# Antibody Fv variants against a Chloroflexota carbonic anhydrase

A methionine on one of the target's helices sits in the middle of this site, with nonpolar neighbours close by and charged side chains around them. The target is a carbonic anhydrase from Chloroflexota, and the binder is an antibody Fv. All structures and outcomes here are computed predictions, and none has been tested at the bench.

Target sequence: MAQSDTPPMNYTQALARLIEGNRRYVAMRQQYPRQTLAHRQILLEGQRPFAAVLSCSDSRVPSELIFDQGLGDLFVVRIAGHVPSPLVLGSLEFAVHSLEVPLVMVVGHSQCGAVSAVIKGETMPGHIHRLTEVLQPAVDAVRTLPGDLLDNAIRESSRMTVGYLLEQSPILRQAVEEDRIKVVPAYYSLKDGSVEVLP

Starting Fv: VH: EVQLVQSGAEVKKPGASVKVSCKASGYTYDYFYIHWVRQAPGQGLEWIGGIYFHNGKTFYRRKFQGRVTMTADTSTSTVYMELSSLRSEDTAVYYCARETVFTPYYLPYWGQGTLVTVSS VL: DVQVTQSPSSLSASVGDRVTITCRSSQSLSYGDGKNYFSWYLHKPGKAPQLLIYEVSKRASGVPDRFSGSGSGTDFTLTISSLQPEDFATYYCQQYDKLLITFGQGTKVEIK

Modelled complex:
């Protein structure tokens, strides 16, 4: 189902829209789009998000706010540490296959508690250890690099998550190979609010 | 599908160097580790070191520190392992191996192996 | 450095026998709730090593049910419940510790 005011766009246009919305957020020039009662009623006919965002559940990282988007604009998956799992894969595959979103963005953020816990070597109780377990390879990959270990590890975990998504999902991989979508890693700074697309 | 294809067998004299290549395919992004493992005749598997393909950061077992250099060329999807100051005990089959992304703990993908013979 | 001691170095067994191979790590390398990154490989002459078991007890794709792994702390076991003719090979355990990979010295399994 398509939004009445937003035709389908390619991944270049989708990325530009996210970045432009983030620039408004950083500059405190938010437009607060598509949040009215009338718009909610239009969405009863269906959704047509222009991007899917996988990000941390951290309360300081709400996707619609940091990108200045409204109801129906984003397909959002949030999990502590932005880590992948079979259910995260299934959600993103639904967004690409069924909703035809052209862009998937994996957003890590500064001061991520989950990544910090891995760096400190903390033993985590219950099922929390599964989050730190998944993140360990990113910490290991960058531990000897110069600079801030936490920031380096957060950036690398976003990259590795993108790699994981494409390695584990034939749906996402084929869509990238056919140039229908992009899957990109990104980093959100709590300090200045900016989102940086990572190479 | 993930594949690792290695360069052909080498014969070297003591004191020389050898450079073995490992071409990776079946991936979209280079966010994974490549490891090198060797087996000398009559011996077990011996891990040499590895490289994170994306940023080229290397890590070597102490025994090989100073004699081994690993590099990555993402434009050709190829990793190289160079071993210098060769001795007869370096005669071995050298394997490259690759992890599944985000799971560096074990090695499901292996190259076919490269025999390096060091003899006078 | 972590060291892994594998035993026995070799064994002979008949088809149908239950075979047990053990590895001991010089230190416990558990993360979180005791999770261990211990793996087992099969290696035949002229072929690349083949992953059999990962994360102590998880069977790799295509590995027959007769192969199982167990263990915790510093002690780990590979069991072949009913040895088959194709199972003669050398078996290696492997531990991961912060980018470092350590193999046991191997156990050669020979069919009587």
């Amino acid at each position: 189902m398509a939004q009445s005011d937003t035709p389908p766009m390619n991944y270049t246009q989708a990325l530009a829209r996210l970045i432009e919305g983030n620039r408004r957020y950083v500059a405190m020039r938010q437009q607060y789009p598509r949040q009215t009662l009338a718009h909610r009623q239009i969405l009863l006919e269906g959704q047509r998000p222009f991007a899917a965002v996988l990000s941390c559940s951290d309360s300081r990282v709400p996707s619609e706010l940091i990108f200045d988007q409204g109801l129906g604009d984003l397909f959002v998956v949030r999990i502590a540490g932005h880590v992948p799992s079979p259910l995260v894969l299934g959600s993103l595959e639904f967004a690409v296959h069924s909703l035809e979103v052209p862009l998937v963005m994996v957003v890590g953020h500064s001061q991520c508690g989950a990544v910090s816990a891995v760096i400190k070597g903390e033993t985590m109780p219950g099922h929390i250890h599964r989050l730190t377990e998944v993140l360990q390879p990113a910490v290991d990959a960058v531990r000897t690099l110069p600079g801030d270990l936490l920031d380096n590890a957060i950036r690398e975990s976003s990259r590795m998550t993108v790699g994981y998504l494409l390695e584990q999902s034939p749906i996402l991989r084929q869509a990238v190979e056919e140039d229908r979508i992009k899957v990109v890693p990104a980093y959100y700074s709590l300090k200045d609010g900016s989102v940086e697309v990572l190479p | 599908e993930v594949q690792l294809v290695q360069s052909g067998a080498e014969v070297k004299k003591p004191g020389a160097s050898v450079k073995v290549s490992c071409k990776a395919s079946g991936y979209t992004y280079d966010y994974f580790y490549i490891h090198w493992v060797r087996q000398a005749p009559g011996q077990g598997l011996e891990w040499i070191g590895g490289i994170y393909f994306h940023n080229g950061k290397t890590f070597y077992r102490r025994k090989f520190q100073g004699r081994v250099t690993m590099t990555a060329d993402t434009s050709t999807s190829t990793v190289y392992m160079e071993l210098s100051s060769l001795r007869s005990e370096d005669t071995a089959v050298y394997y490259c191996a690759r992890e599944t992304v985000f799971t560096p703990y074990y090695l499901p993908y292996w190259g076919q192996g490269t025999l390096v013979t060091v003899s006078s | 450095d972590v060291q892994v001691t594998q035993s026995p170095s070799s064994l002979s067994a008949s088809v149908g026998d239950r075979v047990t191979i053990t590895c001991r790590s010089s230190q416990s390398l558990s993360y979180g709730d005791g999770k261990n990154y211990f793996s087992w490989y099969l290696h035949k002459p002229g072929k690349a090593p083949q992953l059999l078991i990962y994360e102590v007890s998880k069977r790799a794709s295509g590995v027959p049910d007769r192969f199982s792994g167990s263990g915790s702390g510093t002690d780990f076991t590979l069991t072949i419940s009913s040895l088959q003719p194709e199972d003669f090979a050398t078996y290696y355990c492997q531990q991961y510790d912060k980018l470092l990979i350590t193999f046991g010295q191997g156990t050669k399994v020979e069919i009587k």

That methionine is target M160. Binder residues are labelled heavy or light, and numbering runs sequentially along each chain rather than following an antibody scheme. Each variant is compared with the parent sequence, meaning the best design up to that point.

## Heavy Y29V/light E55S

Set against the parent sequence, this variant is predicted to be a weaker binder. Heavy Y29, in CDR-H1, lies against target V162 and L166 and hydrogen bonds to the backbone of target V183. Light E55, in CDR-L2, sits near the like charge of target E133.

The variant has no reliable placement on the target. Serine should ease the repulsion, while valine lacks tyrosine's reach and hydroxyl. The loss may outweigh the relief, but the two effects can't be separated.

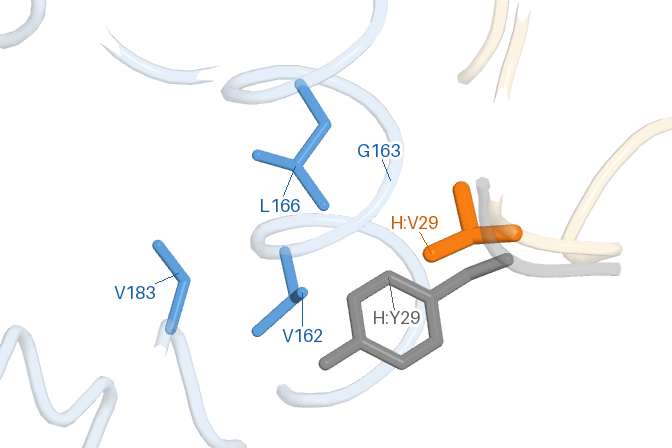
Heavy Y29V near target V162, L166 and V183, with the old side chain in gray, the new one in orange and target residues in blue. Each close-up shows one of several predicted models, with close polar atoms joined by dashes; the description keeps to bonds found in a majority of the models.

## Heavy Y31D

For heavy Y31D, we'd expect binding to be weaker than the parent sequence's. This CDR-H1 tyrosine covers target R159, M160 and V162, and with aspartate there the binding geometry becomes uncertain. An acid might seem a natural partner for the arginine, but a short, charged side chain is probably a poor substitute for a ring lying over methionine and valine.

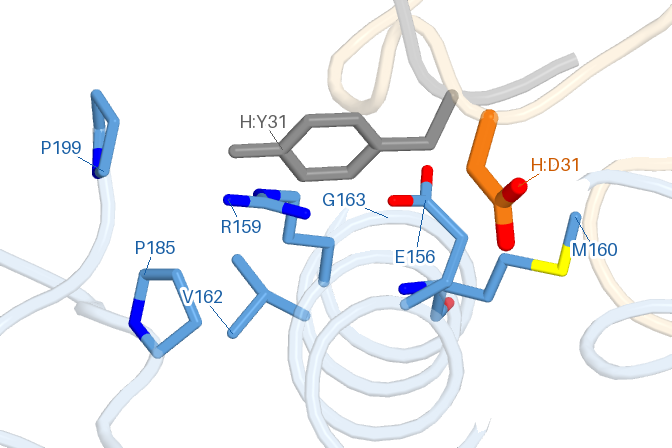
Heavy Y31D, overlaid on the parent's pose, near target R159, M160 and V162.

## Heavy R98Y/V101I

With the parent sequence as the baseline, heavy R98Y/V101I lowers predicted affinity. Both CDR-H3 positions engage target E167, heavy R98 through a salt bridge and heavy V101 through a backbone hydrogen bond. The valine also fits against target M160, G163, Y164 and E167.

No dependable complex emerges for the variant. Tyrosine removes the positive charge and isoleucine may crowd the helix, so either replacement could be responsible.

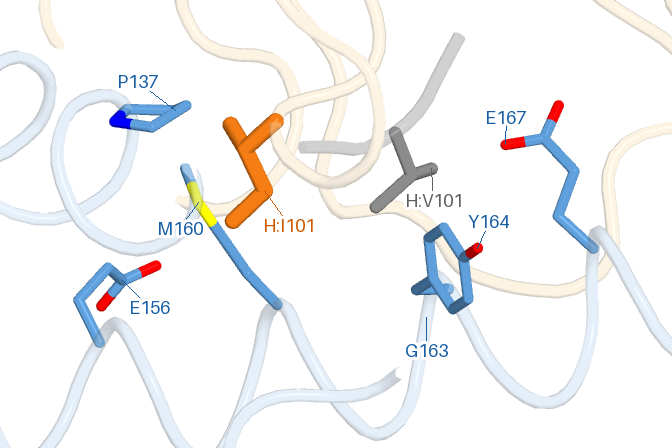
Heavy V101I, overlaid on the parent's pose, beside target M160, G163, Y164 and E167.

## Heavy H54Q

Predicted binding strength for heavy H54Q is lower than for the parent sequence. The CDR-H2 histidine rests against target R159, whereas glutamine's contacts can't be assigned with confidence. A flat ring may suit the arginine's surface better than a flexible amide does.

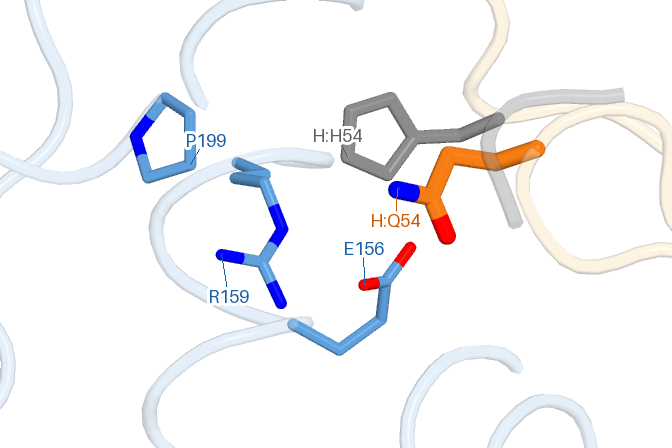
Heavy H54Q near target E156, R159 and P199.

## Heavy P104F

With heavy P104F in place, the binder is predicted to underperform the parent sequence. This CDR-H3 proline touches target P137, and the variant has no well-defined bound arrangement. Phenylalanine might fit badly here or alter the loop's shape, but the contacts don't settle the cause.

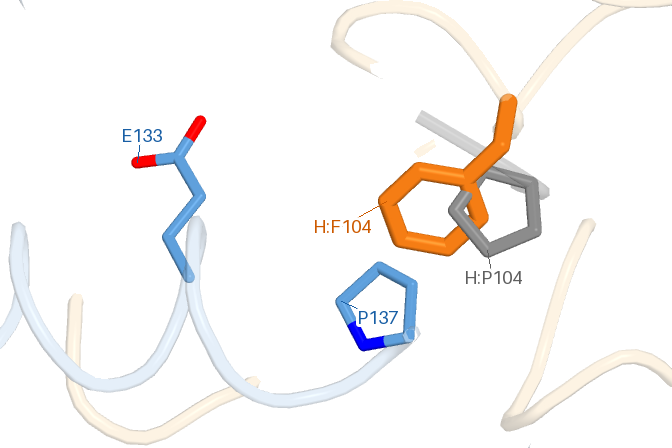
Heavy P104F beside target E133 and P137.

## Heavy Y52H/F102G

This variant, set against the parent sequence, is a weaker binder in the prediction. Heavy Y52, in CDR-H2, contacts target A141, E156 and M160 and hydrogen bonds to the glutamate. Heavy F102 reaches from CDR-H3 into a largely nonpolar pocket lined by target P84, V134, P137, S157, M160, T161 and Y164.

How the variant would dock is unclear. Glycine would leave that pocket empty and histidine would shorten the reach toward target E156, so both may contribute.

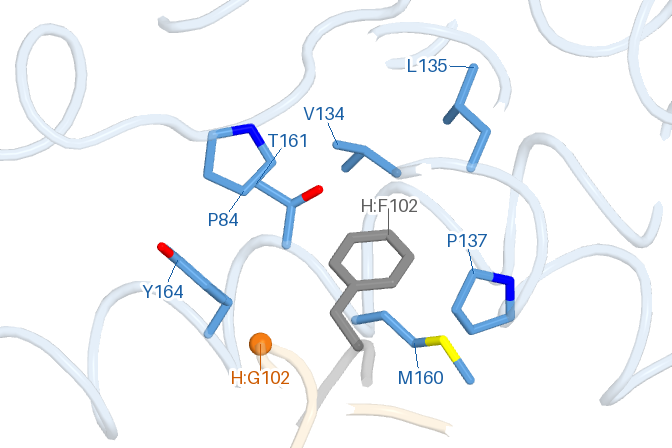
Heavy F102G, overlaid on the parent's pose, among target P84, V134, M160 and Y164.

## Heavy Y33F

For heavy Y33F, we'd expect binding to be much stronger than the parent sequence's. The CDR-H1 tyrosine touches target A141 and hydrogen bonds to the backbone of target P137 and A141. Phenylalanine gives up those bonds, keeps the alanine contact and adds target M160.

Nearby contacts shift too. Heavy Y29 leaves target V162 and V183 for G163 and E167, hydrogen bonding to the latter, and heavy T28 loses target L166. Removing the hydroxyl plausibly lets the ring settle against the methionine. A hydrogen bond isn't automatically a net gain, since its partners must give up water to form it. Heavy Y33F is carried forward.

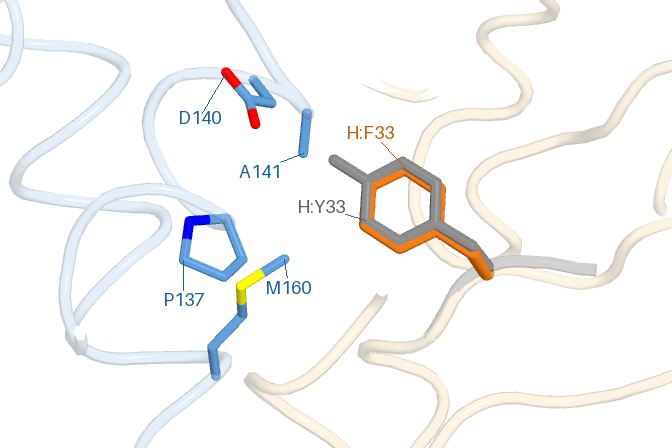
Heavy Y33F near target P137, A141 and M160.

## Heavy F102E/T103L

Relative to the parent sequence, heavy F102E/T103L sharply lowers predicted affinity. Heavy F102 fills the pocket beside target M160 and Y164, while its neighbour heavy T103 has no consistent partner. The variant can't be placed reliably. The cost of burying a carboxylate among nonpolar residues is the likely explanation, though an effect of the leucine isn't excluded.

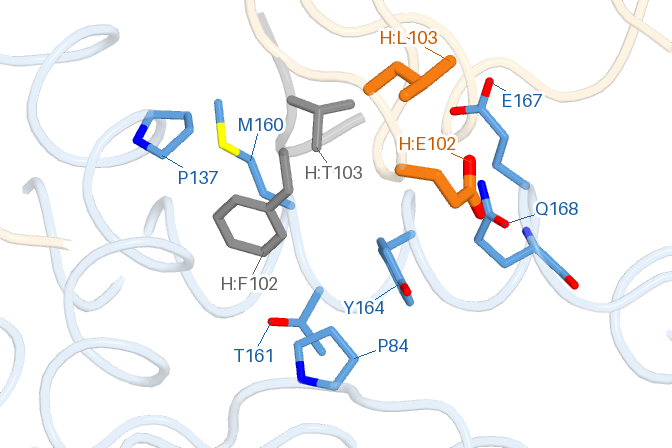
Heavy F102E/T103L, overlaid on the parent's pose, near target P84, M160, Y164 and Q168.

## Heavy Y31I/Y105N

Modelled binding strength for this variant is far lower than for the parent sequence. It removes the heavy Y31 ring from target R159 and M160, along with heavy Y105, a CDR-H3 residue that only grazes target E133, Q136 and P137.

There are no trustworthy new contacts to compare. Branched isoleucine may not reproduce the broad face of a ring, and heavy Y105 could support its own loop despite touching the target so lightly.

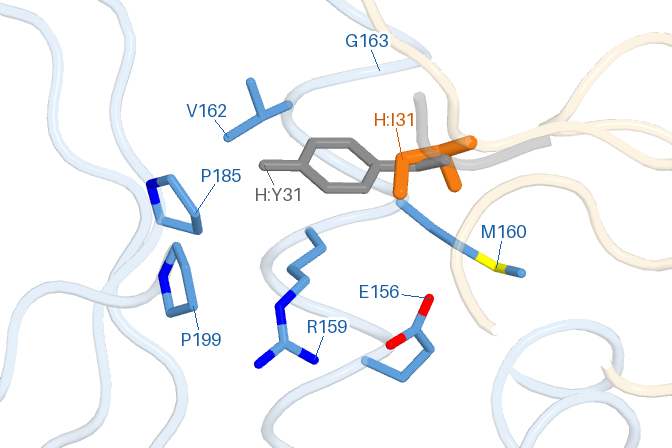
Heavy Y31I beside target R159, M160 and V162.

## Heavy T100N/light Y31H

With these replacements, the binder is expected to fall far short of the parent sequence. Both positions are peripheral: heavy T100 in CDR-H3 brushes target E167 and Q168, and light Y31 in CDR-L1 just reaches target Q136. The variant's position on the target is unresolved, and such faint original contacts don't explain so large a drop.

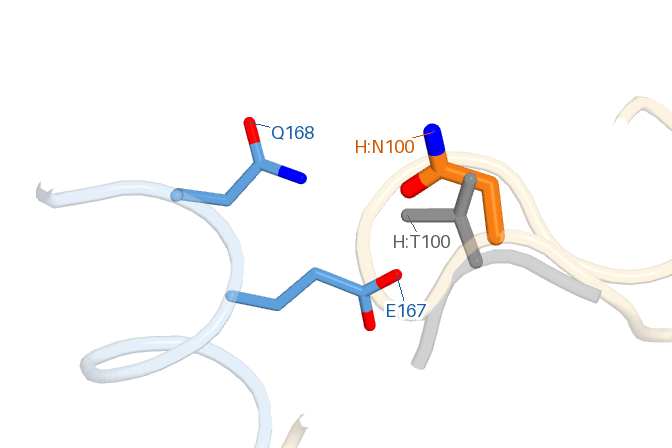
Heavy T100N, overlaid on the parent's pose, near target E167 and Q168.

## Heavy F102M/P104H

Compared with the parent sequence, heavy F102M/P104H is predicted to be a stronger binder. Methionine occupies the phenylalanine's pocket, keeping target P84, V134, M160 and Y164 while dropping P137, S157 and T161. Heavy H104 loses the proline's contact with target P137 and finds no lasting alternative.

The contacts alone don't account for the gain. Flexible, nonpolar methionine may fit the pocket more comfortably, or histidine may help the loop's conformation. Neither is tested alone, and both join the parent sequence.

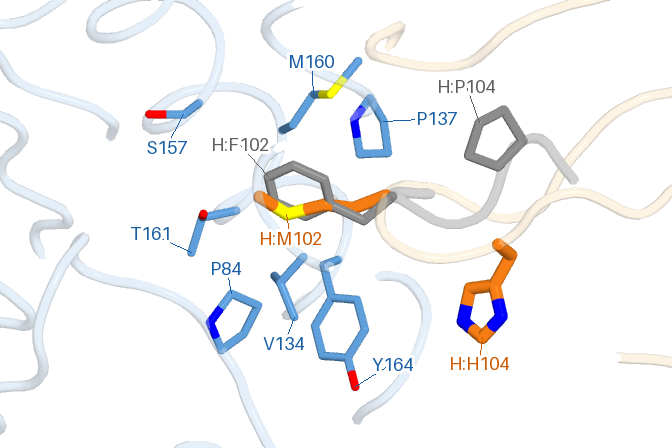
Heavy F102M/P104H among target P84, V134, P137, M160 and Y164.

## Heavy Y31M/Y52I

Here we'd expect binding to be far weaker than the parent sequence's. Heavy Y31 lies over target R159 and M160, but methionine in its place makes no persistent contact. Heavy I52 keeps target A141 while losing the tyrosine's contacts with target E156 and M160, including the hydrogen bond.

Elsewhere, heavy Y29 leaves target G163 and E167, and heavy Y27 picks up target R173 and E177. Those gains apparently can't make up for pulling both rings off the central methionine.

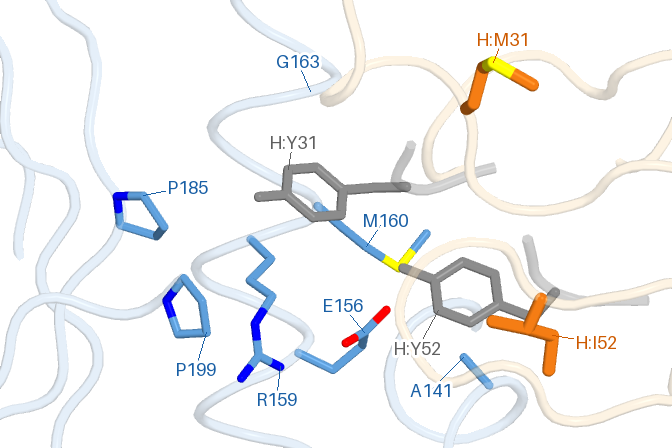
Heavy Y31M/Y52I near target A141, E156, R159 and M160.

## Heavy F33E

Taking the parent sequence as the baseline, heavy F33E greatly lowers computed affinity. Phenylalanine sits against target A141 and M160, and glutamate yields no convincing complex. Together with the tyrosine comparison, this suggests a spot that prefers a plain hydrophobic ring to one with a hydroxyl, and tolerates an acid poorly.

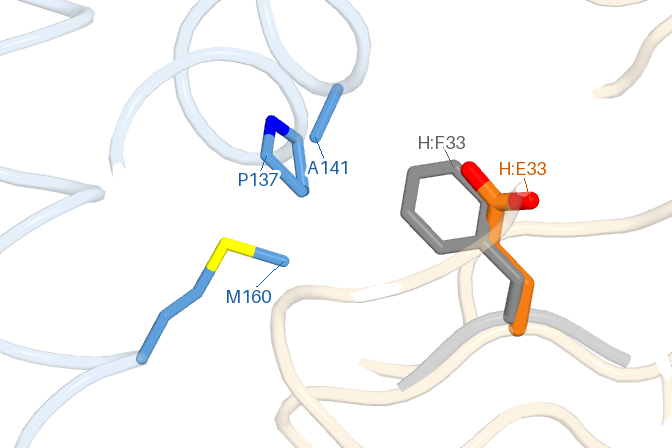
Heavy F33E beside target P137, A141 and M160.

## Heavy K57N

Predicted binding strength for heavy K57N is higher than for the parent sequence. The CDR-H2 lysine only skims target A141 and T144. Asparagine hydrogen bonds to target T144 and the backbone of target A141, and also rests against target L145. Its short amide seems well matched to the polar groups where this helix gives way to a loop. The replacement is kept.

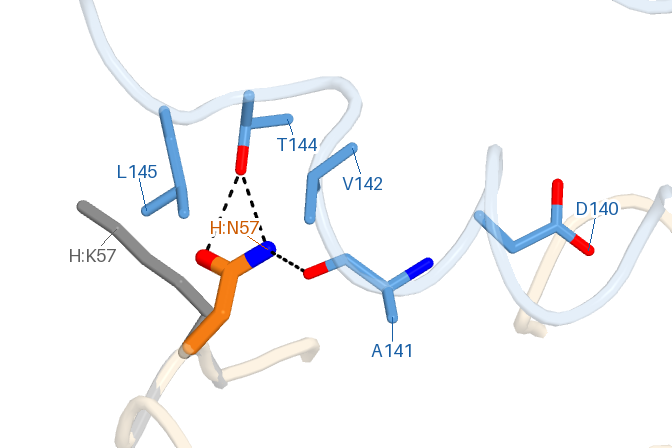
Heavy K57N near target A141, T144 and L145.

## Heavy V101R/light Y37K

With this pair in place, the binder is predicted to underperform the parent sequence by a wide margin. Heavy R101 forms a salt bridge with target E167 and a hydrogen bond to the backbone of target G163, but lacks the valine's contact with target M160. In CDR-L1, light Y37 has a glancing contact with target E133, and lysine makes no stable one.

Heavy M102 also loses target P84 and T161, both of which it touches in the current parent. Heavy Y29 trades packing against target E167 for V162, and heavy Y105 gains target Q136. Arginine may be disturbing the fit at the pocket despite its new bonds, although the light replacement could share the blame.

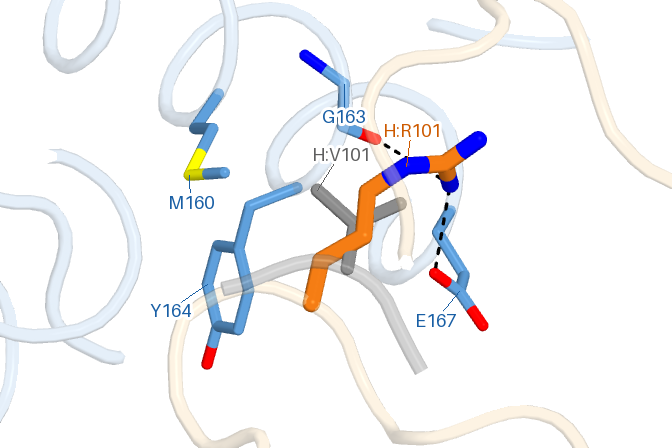
Heavy V101R beside target M160, G163, Y164 and E167.

## Heavy Y29P/V101T

Set against the parent sequence, this variant is modelled as a weaker binder. Heavy P29 keeps target G163 and L166 but loses the tyrosine's packing and hydrogen bond with target E167. Heavy T101 retains target Y164 and the backbone bond to target E167, and adds a side-chain bond to that glutamate. It gives up the valine's packing against target M160, G163 and E167.

Heavy H54 gains a hydrogen bond to target E156 and light D33 a salt bridge with target R130, while heavy Y31 loses target V162. The added polar contacts seem not to repay the lost packing, though neither replacement is isolated.

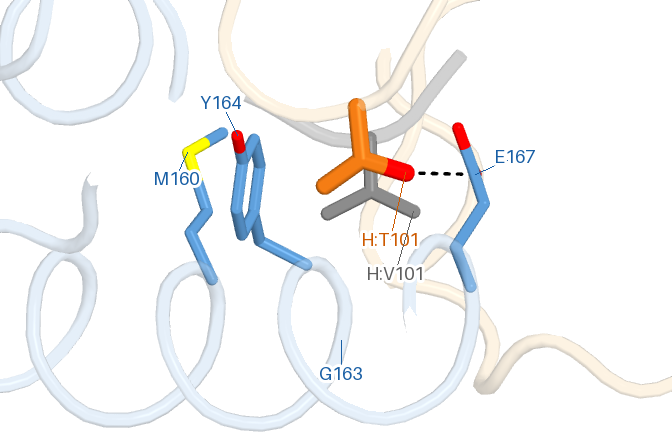
Heavy V101T near target M160, G163, Y164 and E167.

## What this target wants from a binder

The best design overall carries heavy Y33F/K57N/F102M/P104H. It is predicted to bind far better than the starting Fv, and its interface is modelled with confidence.

Final Fv: VH: EVQLVQSGAEVKKPGASVKVSCKASGYTYDYFFIHWVRQAPGQGLEWIGGIYFHNGNTFYRRKFQGRVTMTADTSTSTVYMELSSLRSEDTAVYYCARETVMTHYYLPYWGQGTLVTVSS VL: DVQVTQSPSSLSASVGDRVTITCRSSQSLSYGDGKNYFSWYLHKPGKAPQLLIYEVSKRASGVPDRFSGSGSGTDFTLTISSLQPEDFATYYCQQYDKLLITFGQGTKVEIK

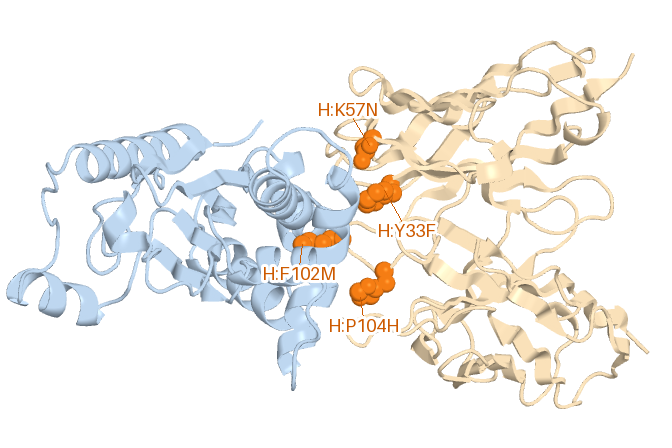
The whole final complex, with the target in pale blue, the binder in pale orange and side chains that differ from the start as orange spheres.

The predictions favor surrounding target M160 with aromatic and nonpolar side chains: tyrosines at heavy 31 and 52, phenylalanine at heavy 33 and a compact valine at heavy 101. The adjoining pocket is best served by a sizeable hydrophobic residue at heavy 102, with methionine ranking highest when paired with heavy H104.

Around that core, the favored design uses polar contacts that leave the packing intact. Heavy Y29 and R98 engage target E167, heavy H54 lies against target R159, and heavy N57 bonds to target A141 and T144. Light K35 pairs with target E133 and light Y96 bonds to target D140, though neither position is varied here.

The predictions argue against acids at heavy 31 and 33, glutamine at heavy 54 and phenylalanine at heavy 104. Less directly, the paired replacements argue against emptying or charging the pocket at heavy 102, making heavy 101 larger or more polar, and assuming that peripheral residues are free to change. Where a variant trades contact with target M160 for extra hydrogen bonds or salt bridges, the predictions favor keeping the packing.